User: The target is a cupin domain-containing protein from bacteria, and the binder is an antibody Fv. What surface does the antibody cover, and what does it start with there? Residues are counted straight along each chain, without antibody numbering gaps.

Target: MNIFRLQQLTAEQAAGGRRYLEFLRASSLSAGLYVLPVSAIDTQQPHTEDEVYYVVQGRGMVQVASENRAIEPGTTIFVPARVAHRFHTITEELVLLVFFAPAEGSRAAS

Starting antibody, VH then VL: VH: QVQLVQSGAEVKKPGSSVKVSCKASGYTFTKYYINWVRQAPGQGLEWMGRVYPYYGNTDYAEKFKKRVTITADKSTSTAYMELSSLRSEDTAVYYCARAELKAYYFEYWGQGTLVTVSS VL: EIVLTQSPDFQSVTPKEKVTITCSANSAVFGVYWYQQKPDQSPKLWVHGGEPVLSGVPSRFSGSGSGTDFTLTINSLEAEDAATYYCHHHYGGIATFGGGTKVEIK

Predicted starting complex, target first:
């Protein structure tokens, strides 16, 4: 049984000093916690897998390709494989769950 | 304490092959891409390719695609870069680097391996 | 394929003066990463997202830009900043580096 609690993940992410903490890896998906402070510049690069974000907390904007949208807690965002995207104009620290399908880095195996 | 420790310097003849190792420690080896980057004397950084150790899948720069093979051995937490049909212009320092998840910048680098190709 | 072109190739700069290094992409990208390399050393991740990321990177370094044009700025050059700087981008499993900019003290 793999149970992950947000408070524990947030503490581990902060202690590790990285914006992104992967906490789950299976053959068909991987998951992580992505935390972006207020006014942070999101430097992520396009991924080779499909990606879903869920906004746990915070406020800002997301750009996916040429589209921009405001985001708030409860927002779900689908980003297709290889599509450039970034979070920006972050006015409250973003805490995001991130799911890759298939697992991040696995594309060539399938 | 993430570390990437590379094999020692090598002197090779034209037409031969070289295989450089990169031993990883201090993290879960299978979670992160290992990239290979070379630098000829007085020249810039040149990305060669990468491997994802969990699946063994690779991506190669077009320039090297026909001559480079990048592999990973999960049991020893070691990545390898093999370059064949060596020429004098392949004289360079060869680096391994770990790409971070999500953002893919190279925070951790090996110390570099000098490969000298001379007759 | 993304191609990164750095300018200038070389700068000789008086201490305390501002240094500007440019990185131009052949297609629009959201950002680049910057690395510092000193002679006989491995490159070090130096700037991403417009700010120094790691402990030990001085606040005099900053990155900026969008679309195709990105800059690394050293707003008051110190002797220890003499190095070669590279920009880097990753797209679709392929990484690219700019050609590098060597910064020396005049």
């Amino acid at each position: 049984m793999n149970i992950f609690r947000l408070q524990q993940l947030t503490a581990e992410q902060a202690a590790g000093g990285r914006r992104y903490l992967e906490f789950l890896r299976a053959s068909s998906l991987s998951a992580g916690l992505y935390v972006l402070p207020v006014s942070a510049i999101d430097t992520q690069q396009p991924h080779t897998e499909d990606e879903v974000y869920y906004v746990v907390q915070g406020r800002g904007m997301v750009q996916v390709a040429s589209e921009n949208r405001a985001i708030e807690p409860g927002t779900t965002i689908f980003v297709p494989a290889r599509v450039a995207h970034r979070f920006h104009t972050i006015t409250e620290e973003l805490v995001l769950l991130v799911f890759f399908a298939p697992a991040e880095g696995s594309r060539a195996a399938s | 304490q993430v570390q990437l420790v590379q094999s020692g310097a090598e002197v090779k003849k034209p037409g031969s092959s070289v295989k450089v190792s990169c031993k990883a420690s201090g993290y879960t080896f299978t979670k992160y891409y290992i990239n290979w980057v070379r630098q000829a004397p007085g020249q810039g950084l040149e990305w060669m390719g990468r491997v994802y150790p969990y699946y063994g899948n690779t991506d190669y720069a077009e320039k090297f695609k026909k001559r480079v093979t990048i592999t990973a051995d999960k049991s020893t937490s070691t990545a390898y870069m093999e370059l064949s049909s060596l020429r004098s212009e392949d004289t360079a320092v060869y680096y391994c680097a770990r790409a971070e998840l999500k953002a893919y910048y190279f925070e951790y680098w090996g110390q570099g391996t000098l490969v000298t190709v001379s007759s | 394929e993304i191609v990164l072109t750095q300018s200038p190739d070389f700068q000789s700069v008086t201490p305390k003066e501002k240094v500007t290094i440019t990185c131009s992409a052949n297609s629009a990208v959201f950002g680049v990463y910057w690395y510092q390399q000193k002679p006989d050393q491995s490159p070090k991740l130096w700037v991403h997202g417009g700010e120094p990321v790691l402990s030990g990177v001085p606040s005099r370094f900053s990155g900026s830009g969008s679309g195709t044009d990105f800059t690394l700025t050293i707003n008051s050059l110190e002797a220890e900043d003499a190095a070669t700087y590279y920009c880097h981008h990753h797209y679709g499993g392929i990484a690219t580096f700019g050609g590098g900019t060597k910064v020396e003290i005049k």

Advisor: It covers a polar, highly charged face built mostly from strands and loops. Target R18, R19, R25, R82 and R86 supply positive charge; target E12, E22, E51 and E104 supply negative charge. Between them lie smaller or less polar spots, such as Y20, Y34, T43 and P46. The heavy chain reaches into the middle with H:K102, which forms a salt bridge with target E51, while H:E100 pairs with target R18. The light chain sits over the loop around T43 to P46, and L:F30 rests near target H85 and R86. All structures here are modelled, and every effect is read from a structure prediction model's interface score, with no experiment behind it.

User: Start with H:Y55H, in CDR-H2. What does the tyrosine do, and does histidine serve as well?

Advisor: H:Y55 lies against target S106, in a loop at the edge of the interface. The mutation is predicted to be tolerated, with no real change, so the parent stays as it was. H:H55 still covers S106 and adds a side-chain hydrogen bond to that residue's backbone. Both side chains are polar rings, which probably explains why the exchange costs little.

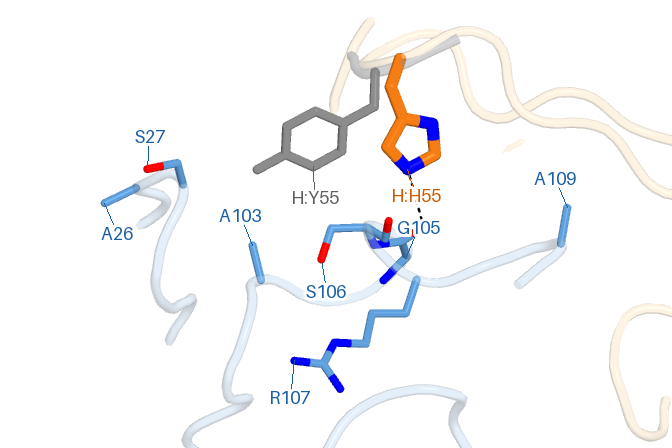
Close-up of H:Y55H, with the old side chain in gray, the new one in orange and target residues, including S106 and G105, in blue. These views use one predicted model apiece and draw its polar contacts as dashes; some don't hold up in repeat predictions, and the text doesn't count them.

User: Next is H:L101P, in CDR-H3. What is at stake there?

Advisor: H:L101 lies against target Y20 and E22, on a strand. The design is expected to be a weaker binder, and the parent is kept. H:P101 has only a slight contact with Y20, and nearby H:Y104 loses its packing against target E104. Proline is smaller than leucine and stiffens the backbone, so a poorer fit in this loop is a likely reason.

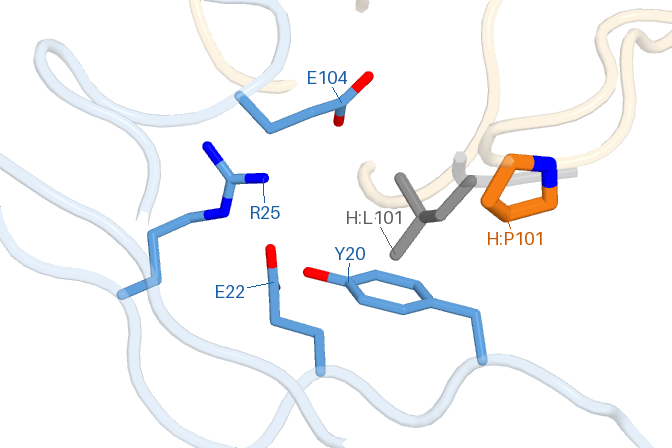
Close-up of H:L101P beside target Y20, E22 and E104.

User: What about the light chain, with L:G31Y in CDR-L1?

Advisor: L:G31 has no side chain to offer and only grazes target Q45. Putting tyrosine there is predicted to be advantageous, and this design becomes the new parent. L:Y31 covers target I41 and T43, while its backbone hydrogen-bonds to Q45. The likely gain is the added aromatic surface, in a place where glycine left little contact.

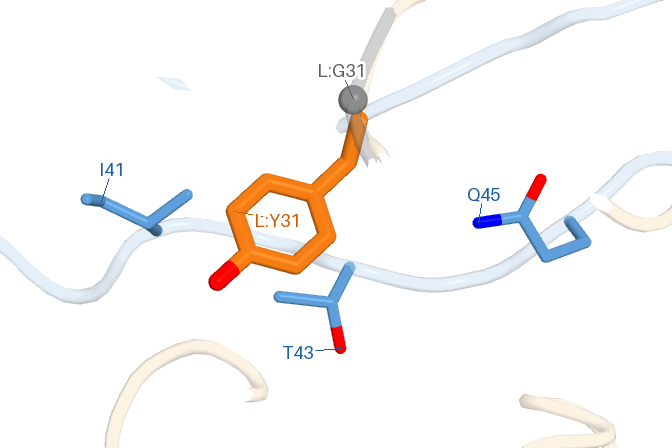
Close-up of L:G31Y beside target I41, T43 and Q45.

User: Now two heavy-chain mutations together: H:N57D in CDR-H2 and H:Y105I in CDR-H3. What did the old residues touch?

Advisor: H:N57 makes a side-chain hydrogen bond to the backbone of target G105 and lies against A108. H:Y105 has only a faint contact with target R18. The pair is predicted to be strongly damaging, so neither mutation is carried forward. H:D57 keeps just a slight contact with target S106, H:I105 has no lasting contact, and several neighbouring tyrosines pull away from G105. Losing the asparagine's hydrogen bond may matter, but the two mutations are never separated.

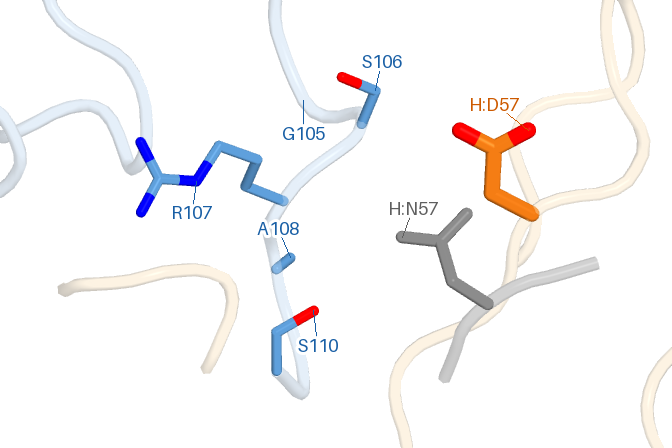
Close-up of H:N57D beside target G105, S106 and A108.

User: Take H:Y52L in CDR-H2. Does the tyrosine's hydroxyl earn its place?

Advisor: In the parent, H:Y52 hydrogen-bonds to target R25 and also lies against R25 and G105. Even so, the leucine design is predicted to bind better, and it becomes the new parent. H:L52 keeps the contact with G105 but gives up those with R25, and H:Y55 also loses contact with G105. These contacts don't explain the gain; by themselves they would suggest a loss.

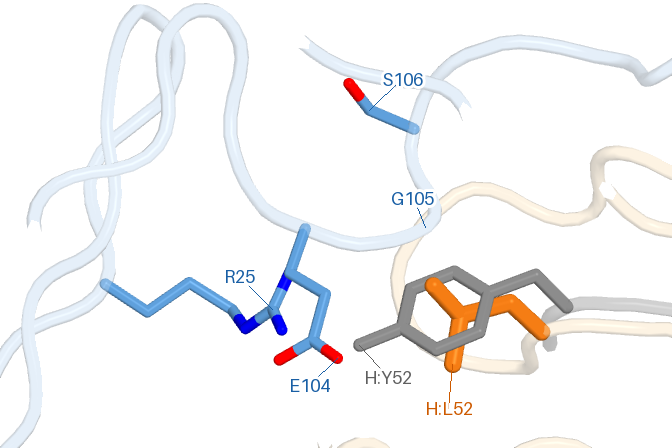
Close-up of H:Y52L beside target R25 and G105.

User: Back to position 55, this time with H:Y55Q. What does the tyrosine touch in the current parent?

Advisor: It hydrogen-bonds to target R25 and covers S106. Glutamine is predicted to be tolerated, leaving the design about level with the parent, which stays in place. H:Q55 keeps S106 but loses the bond to R25. Elsewhere, H:K31 gains a hydrogen bond to the backbone of target E22, and L:Y33 gains one to Q45. Those new polar contacts may offset the loss.

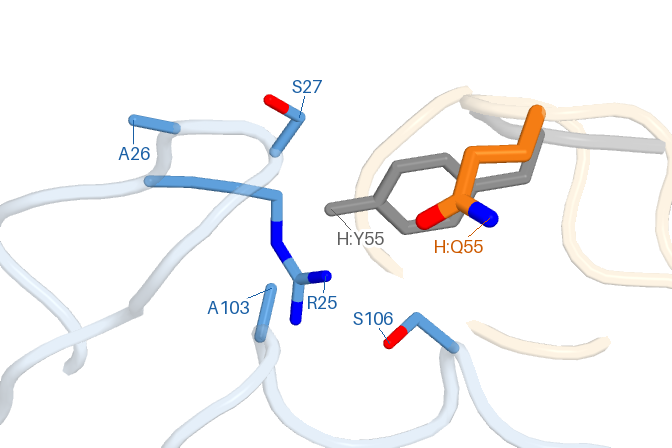
Close-up of H:Y55Q beside target R25 and S106.

User: Two neighbours in CDR-L1 change next: L:F30W and L:Y31H. What are they holding?

Advisor: L:F30 sits among target Q63, A84, H85 and R86. L:Y31 covers I41 and T43, with its backbone bonded to Q45. The pair is expected to be a weaker binder, so the parent keeps F30 and Y31. L:W30 reaches the same four residues as before, while L:H31 keeps only T43. The smaller ring at position 31 may cover less of the target, but the drop can't be assigned to one mutation. Hydrogen bonds from L:H89 and L:G92 disappear too.

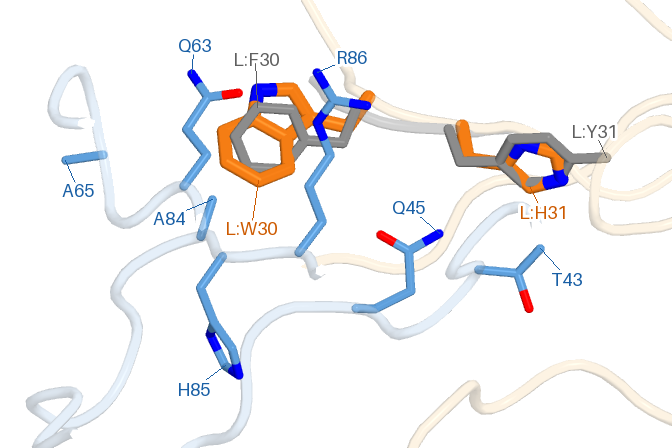
Close-up of L:F30W and L:Y31H beside target T43, Q45, H85 and R86.

User: What if L:Y31F is combined with H:A103P, in CDR-H3?

Advisor: H:A103 only brushes target T43, Q44 and Q45, and L:Y31 has the contacts just described. This design is predicted to bind much worse, and the parent is unchanged. H:P103 lies against T43, and L:F31 touches T43, Q44 and Q45 but loses I41 and the backbone bond to Q45. H:K102 also loses contact with target V98. Proline's rigidity may disturb the heavy-chain loop, though the pairing leaves each mutation's share unknown.

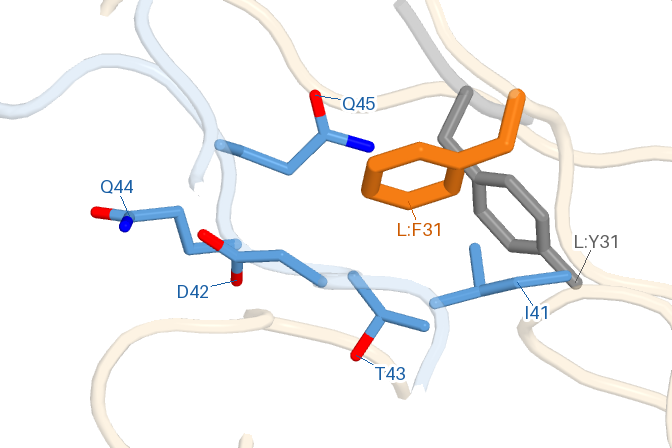
Close-up of L:Y31F beside target I41, T43, Q44 and Q45.

User: L:Y31F comes up again, now with H:Y54I in CDR-H2. What does H:Y54 contribute?

Advisor: It lies against target R25, while L:Y31 plays the same part as before. The design is predicted to be worse than the parent, which is retained. H:I54 has only a slight contact with R25, and L:F31 keeps T43 but again loses I41 and the backbone bond to Q45. An aromatic ring can stack well against arginine, so losing the one at H:54 may contribute. The effect still belongs to the pair.

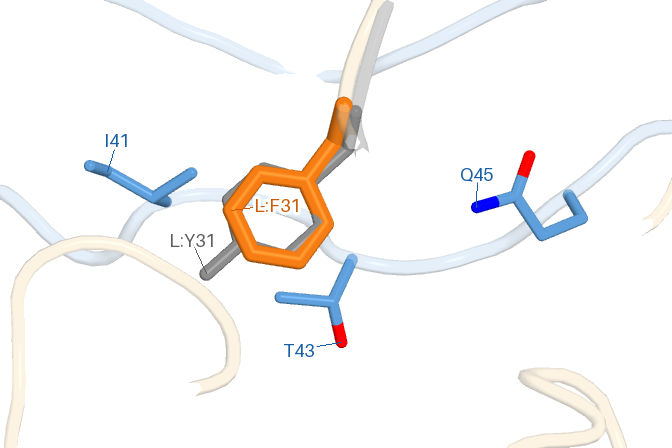
Close-up of L:Y31F beside target I41, T43 and Q45.

User: Try H:A103L with H:Y105F, both in CDR-H3. Is there much to lose?

Advisor: Not much direct contact: H:A103 just brushes target T43, Q44 and Q45, and H:Y105 is only loosely near R18. The pair is predicted to be advantageous and becomes the new parent. H:L103 now lies against target Y34 and Q44, while H:F105 makes no lasting contact. Leucine's larger nonpolar side chain probably fills space that alanine left open, but the pair doesn't show whether F105 helps. Some contacts are lost as well, including H:K102 with Q44.

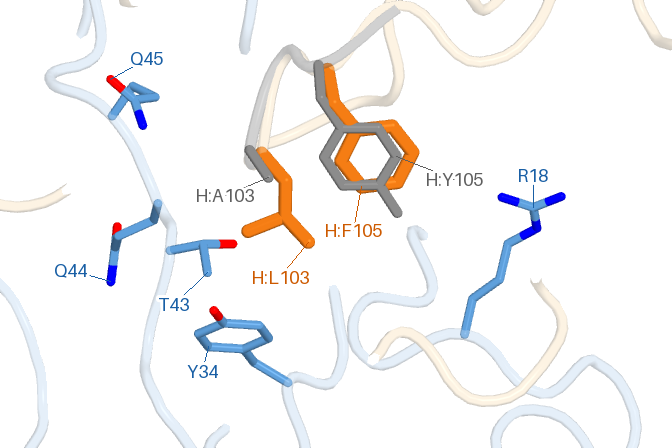
Close-up of H:A103L and H:Y105F beside target R18, Y34 and Q44.

User: In CDR-L2, L:G49E adds a negative charge. What does the glycine do?

Advisor: Its backbone hydrogen-bonds to target R19. The mutation is predicted to be tolerated, with little change either way, so the parent stands. L:E49 sits loosely near R19 and T43 without that backbone bond, and L:V53 loses its contacts with target G17. The attraction between glutamate and arginine may make up for some of this.

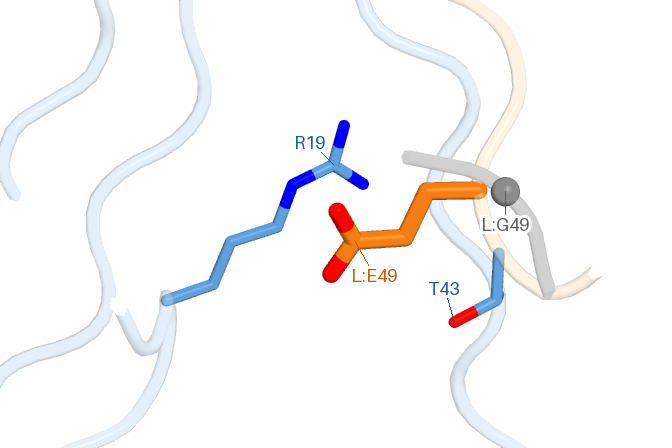
Close-up of L:G49E beside target R19 and T43.

User: L:Y91R, in CDR-L3, goes the other way and adds a positive charge. What is near it?

Advisor: L:Y91 lies against target P46 and R82 and hydrogen-bonds to the backbone of R82. Arginine is expected to bind about as well as the parent, which is not replaced. L:R91 holds on to P46 but loses R82, perhaps because two positive charges repel. H:Y104 regains contact with target E104, which may help balance the loss.

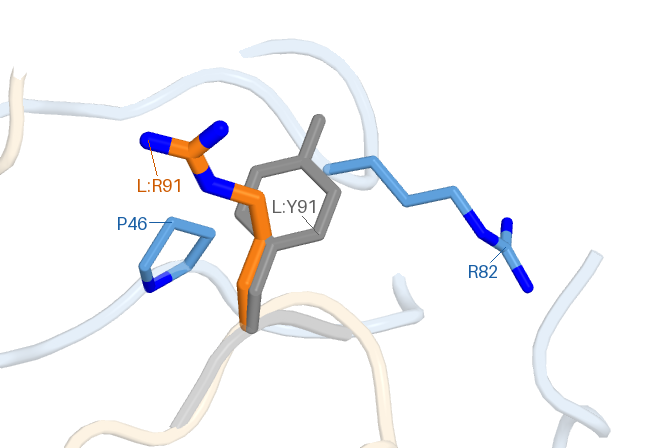
Close-up of L:Y91R beside target P46 and R82.

User: Position 55 once more: H:Y55D, joined by L:A95P in CDR-L3. What do the old residues do?

Advisor: H:Y55 hydrogen-bonds to target R25 and lies against G105 and S106; L:A95 makes no lasting contact. Together the mutations are predicted to make a stronger binder, and this design becomes the new parent. H:D55 sits loosely near R25, and L:P95 still touches nothing. The larger changes are nearby: H:K31 forms a salt bridge with target E12, and H:Y33 moves its contacts from G105 to E104. The new salt bridge is a plausible source of the gain, but neither mutation can be credited alone.

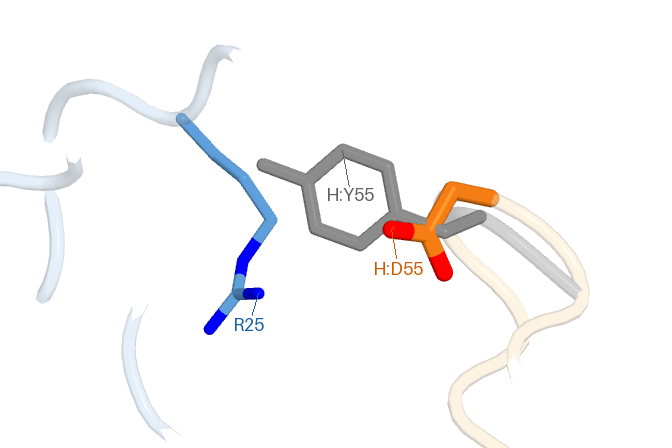
Close-up of H:Y55D beside target R25, with the old binder laid onto the new pose.

User: H:R98 in CDR-H3 sits close to target R18, positive beside positive. What does H:R98D do?

Advisor: On charge alone it looks sensible, yet the design is predicted to be worse, and the parent keeps its arginine. H:D98 does form a salt bridge with R18, but H:E100 loses its own salt bridge with the same residue. The new pairing may therefore mostly replace an old one. H:Y33 also loses its hydrogen bond to the backbone of target E104.

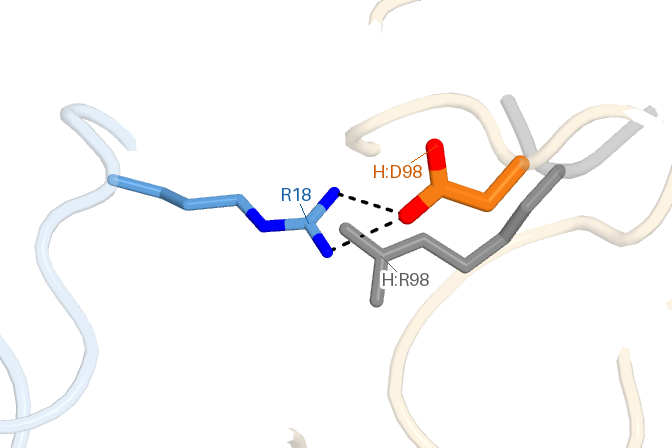
Close-up of H:R98D beside target R18.

User: Last, H:L103F, in CDR-H3. Would a bigger ring do more than leucine?

Advisor: H:L103 lies against target Y34 and Q44. Phenylalanine is predicted to be damaging, so leucine stays in the parent. H:F103 touches the same two residues, but H:K31 loses its salt bridge with target E12 and H:Y33 shifts from E104 back to G105. The bulkier ring may force that rearrangement.

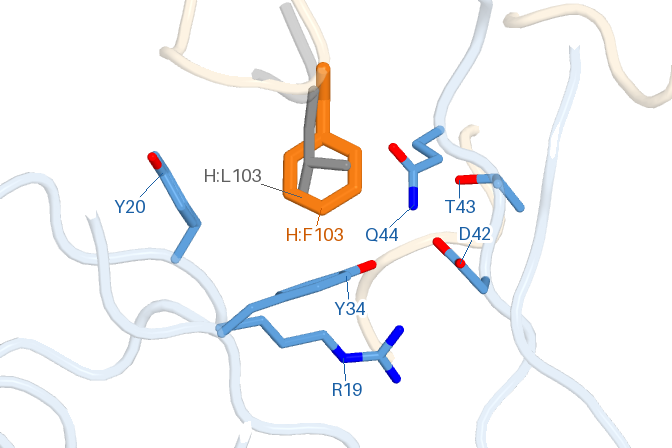
Close-up of H:L103F beside target Y34 and Q44.

User: Which design is the overall best, then?

Advisor: It is the last parent, carrying L:G31Y, H:Y52L, H:A103L, H:Y105F, H:Y55D and L:A95P. It is predicted to be a much stronger binder than the starting antibody.

Final antibody, VH then VL: VH: QVQLVQSGAEVKKPGSSVKVSCKASGYTFTKYYINWVRQAPGQGLEWMGRVLPYDGNTDYAEKFKKRVTITADKSTSTAYMELSSLRSEDTAVYYCARAELKLYFFEYWGQGTLVTVSS VL: EIVLTQSPDFQSVTPKEKVTITCSANSAVFYVYWYQQKPDQSPKLWVHGGEPVLSGVPSRFSGSGSGTDFTLTINSLEAEDAATYYCHHHYGGIPTFGGGTKVEIK

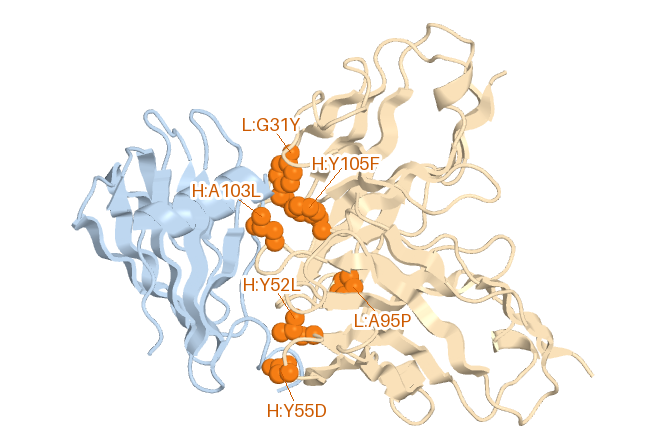
The whole final complex, with the target in pale blue, the binder in pale orange and the side chains that differ from the start as orange spheres.

User: What does this target want from a binder?

Advisor: The predictions favor opposite charges at the centre: H:K102 for target E51 and H:E100 for R18. Neither was mutated, so that rests on contacts alone. H:K31 can add a salt bridge with E12, which is present in the best design.

Around those charges, fit matters. Leucine is favored over proline at H:101 and over tyrosine at H:52. At H:103, leucine is favored over phenylalanine; it arrived alongside H:Y105F, and proline there appeared only in a damaging pair. On the light chain, tyrosine at L:31 is clearly favored over glycine, while histidine and phenylalanine there appeared only in weaker pairs. Keeping H:N57, H:Y54 and L:F30 is the cautious choice, since their replacements were also tested only in pairs predicted to be worse.

Some positions are forgiving. H:55 tolerates histidine or glutamine, and aspartate there belongs to an advantageous pair. L:G49E and L:Y91R change little.

The thing to avoid is judging a mutation by one new contact. H:R98D gains a salt bridge and H:L103F keeps its neighbours, yet both are predicted to weaken binding as contacts elsewhere are lost.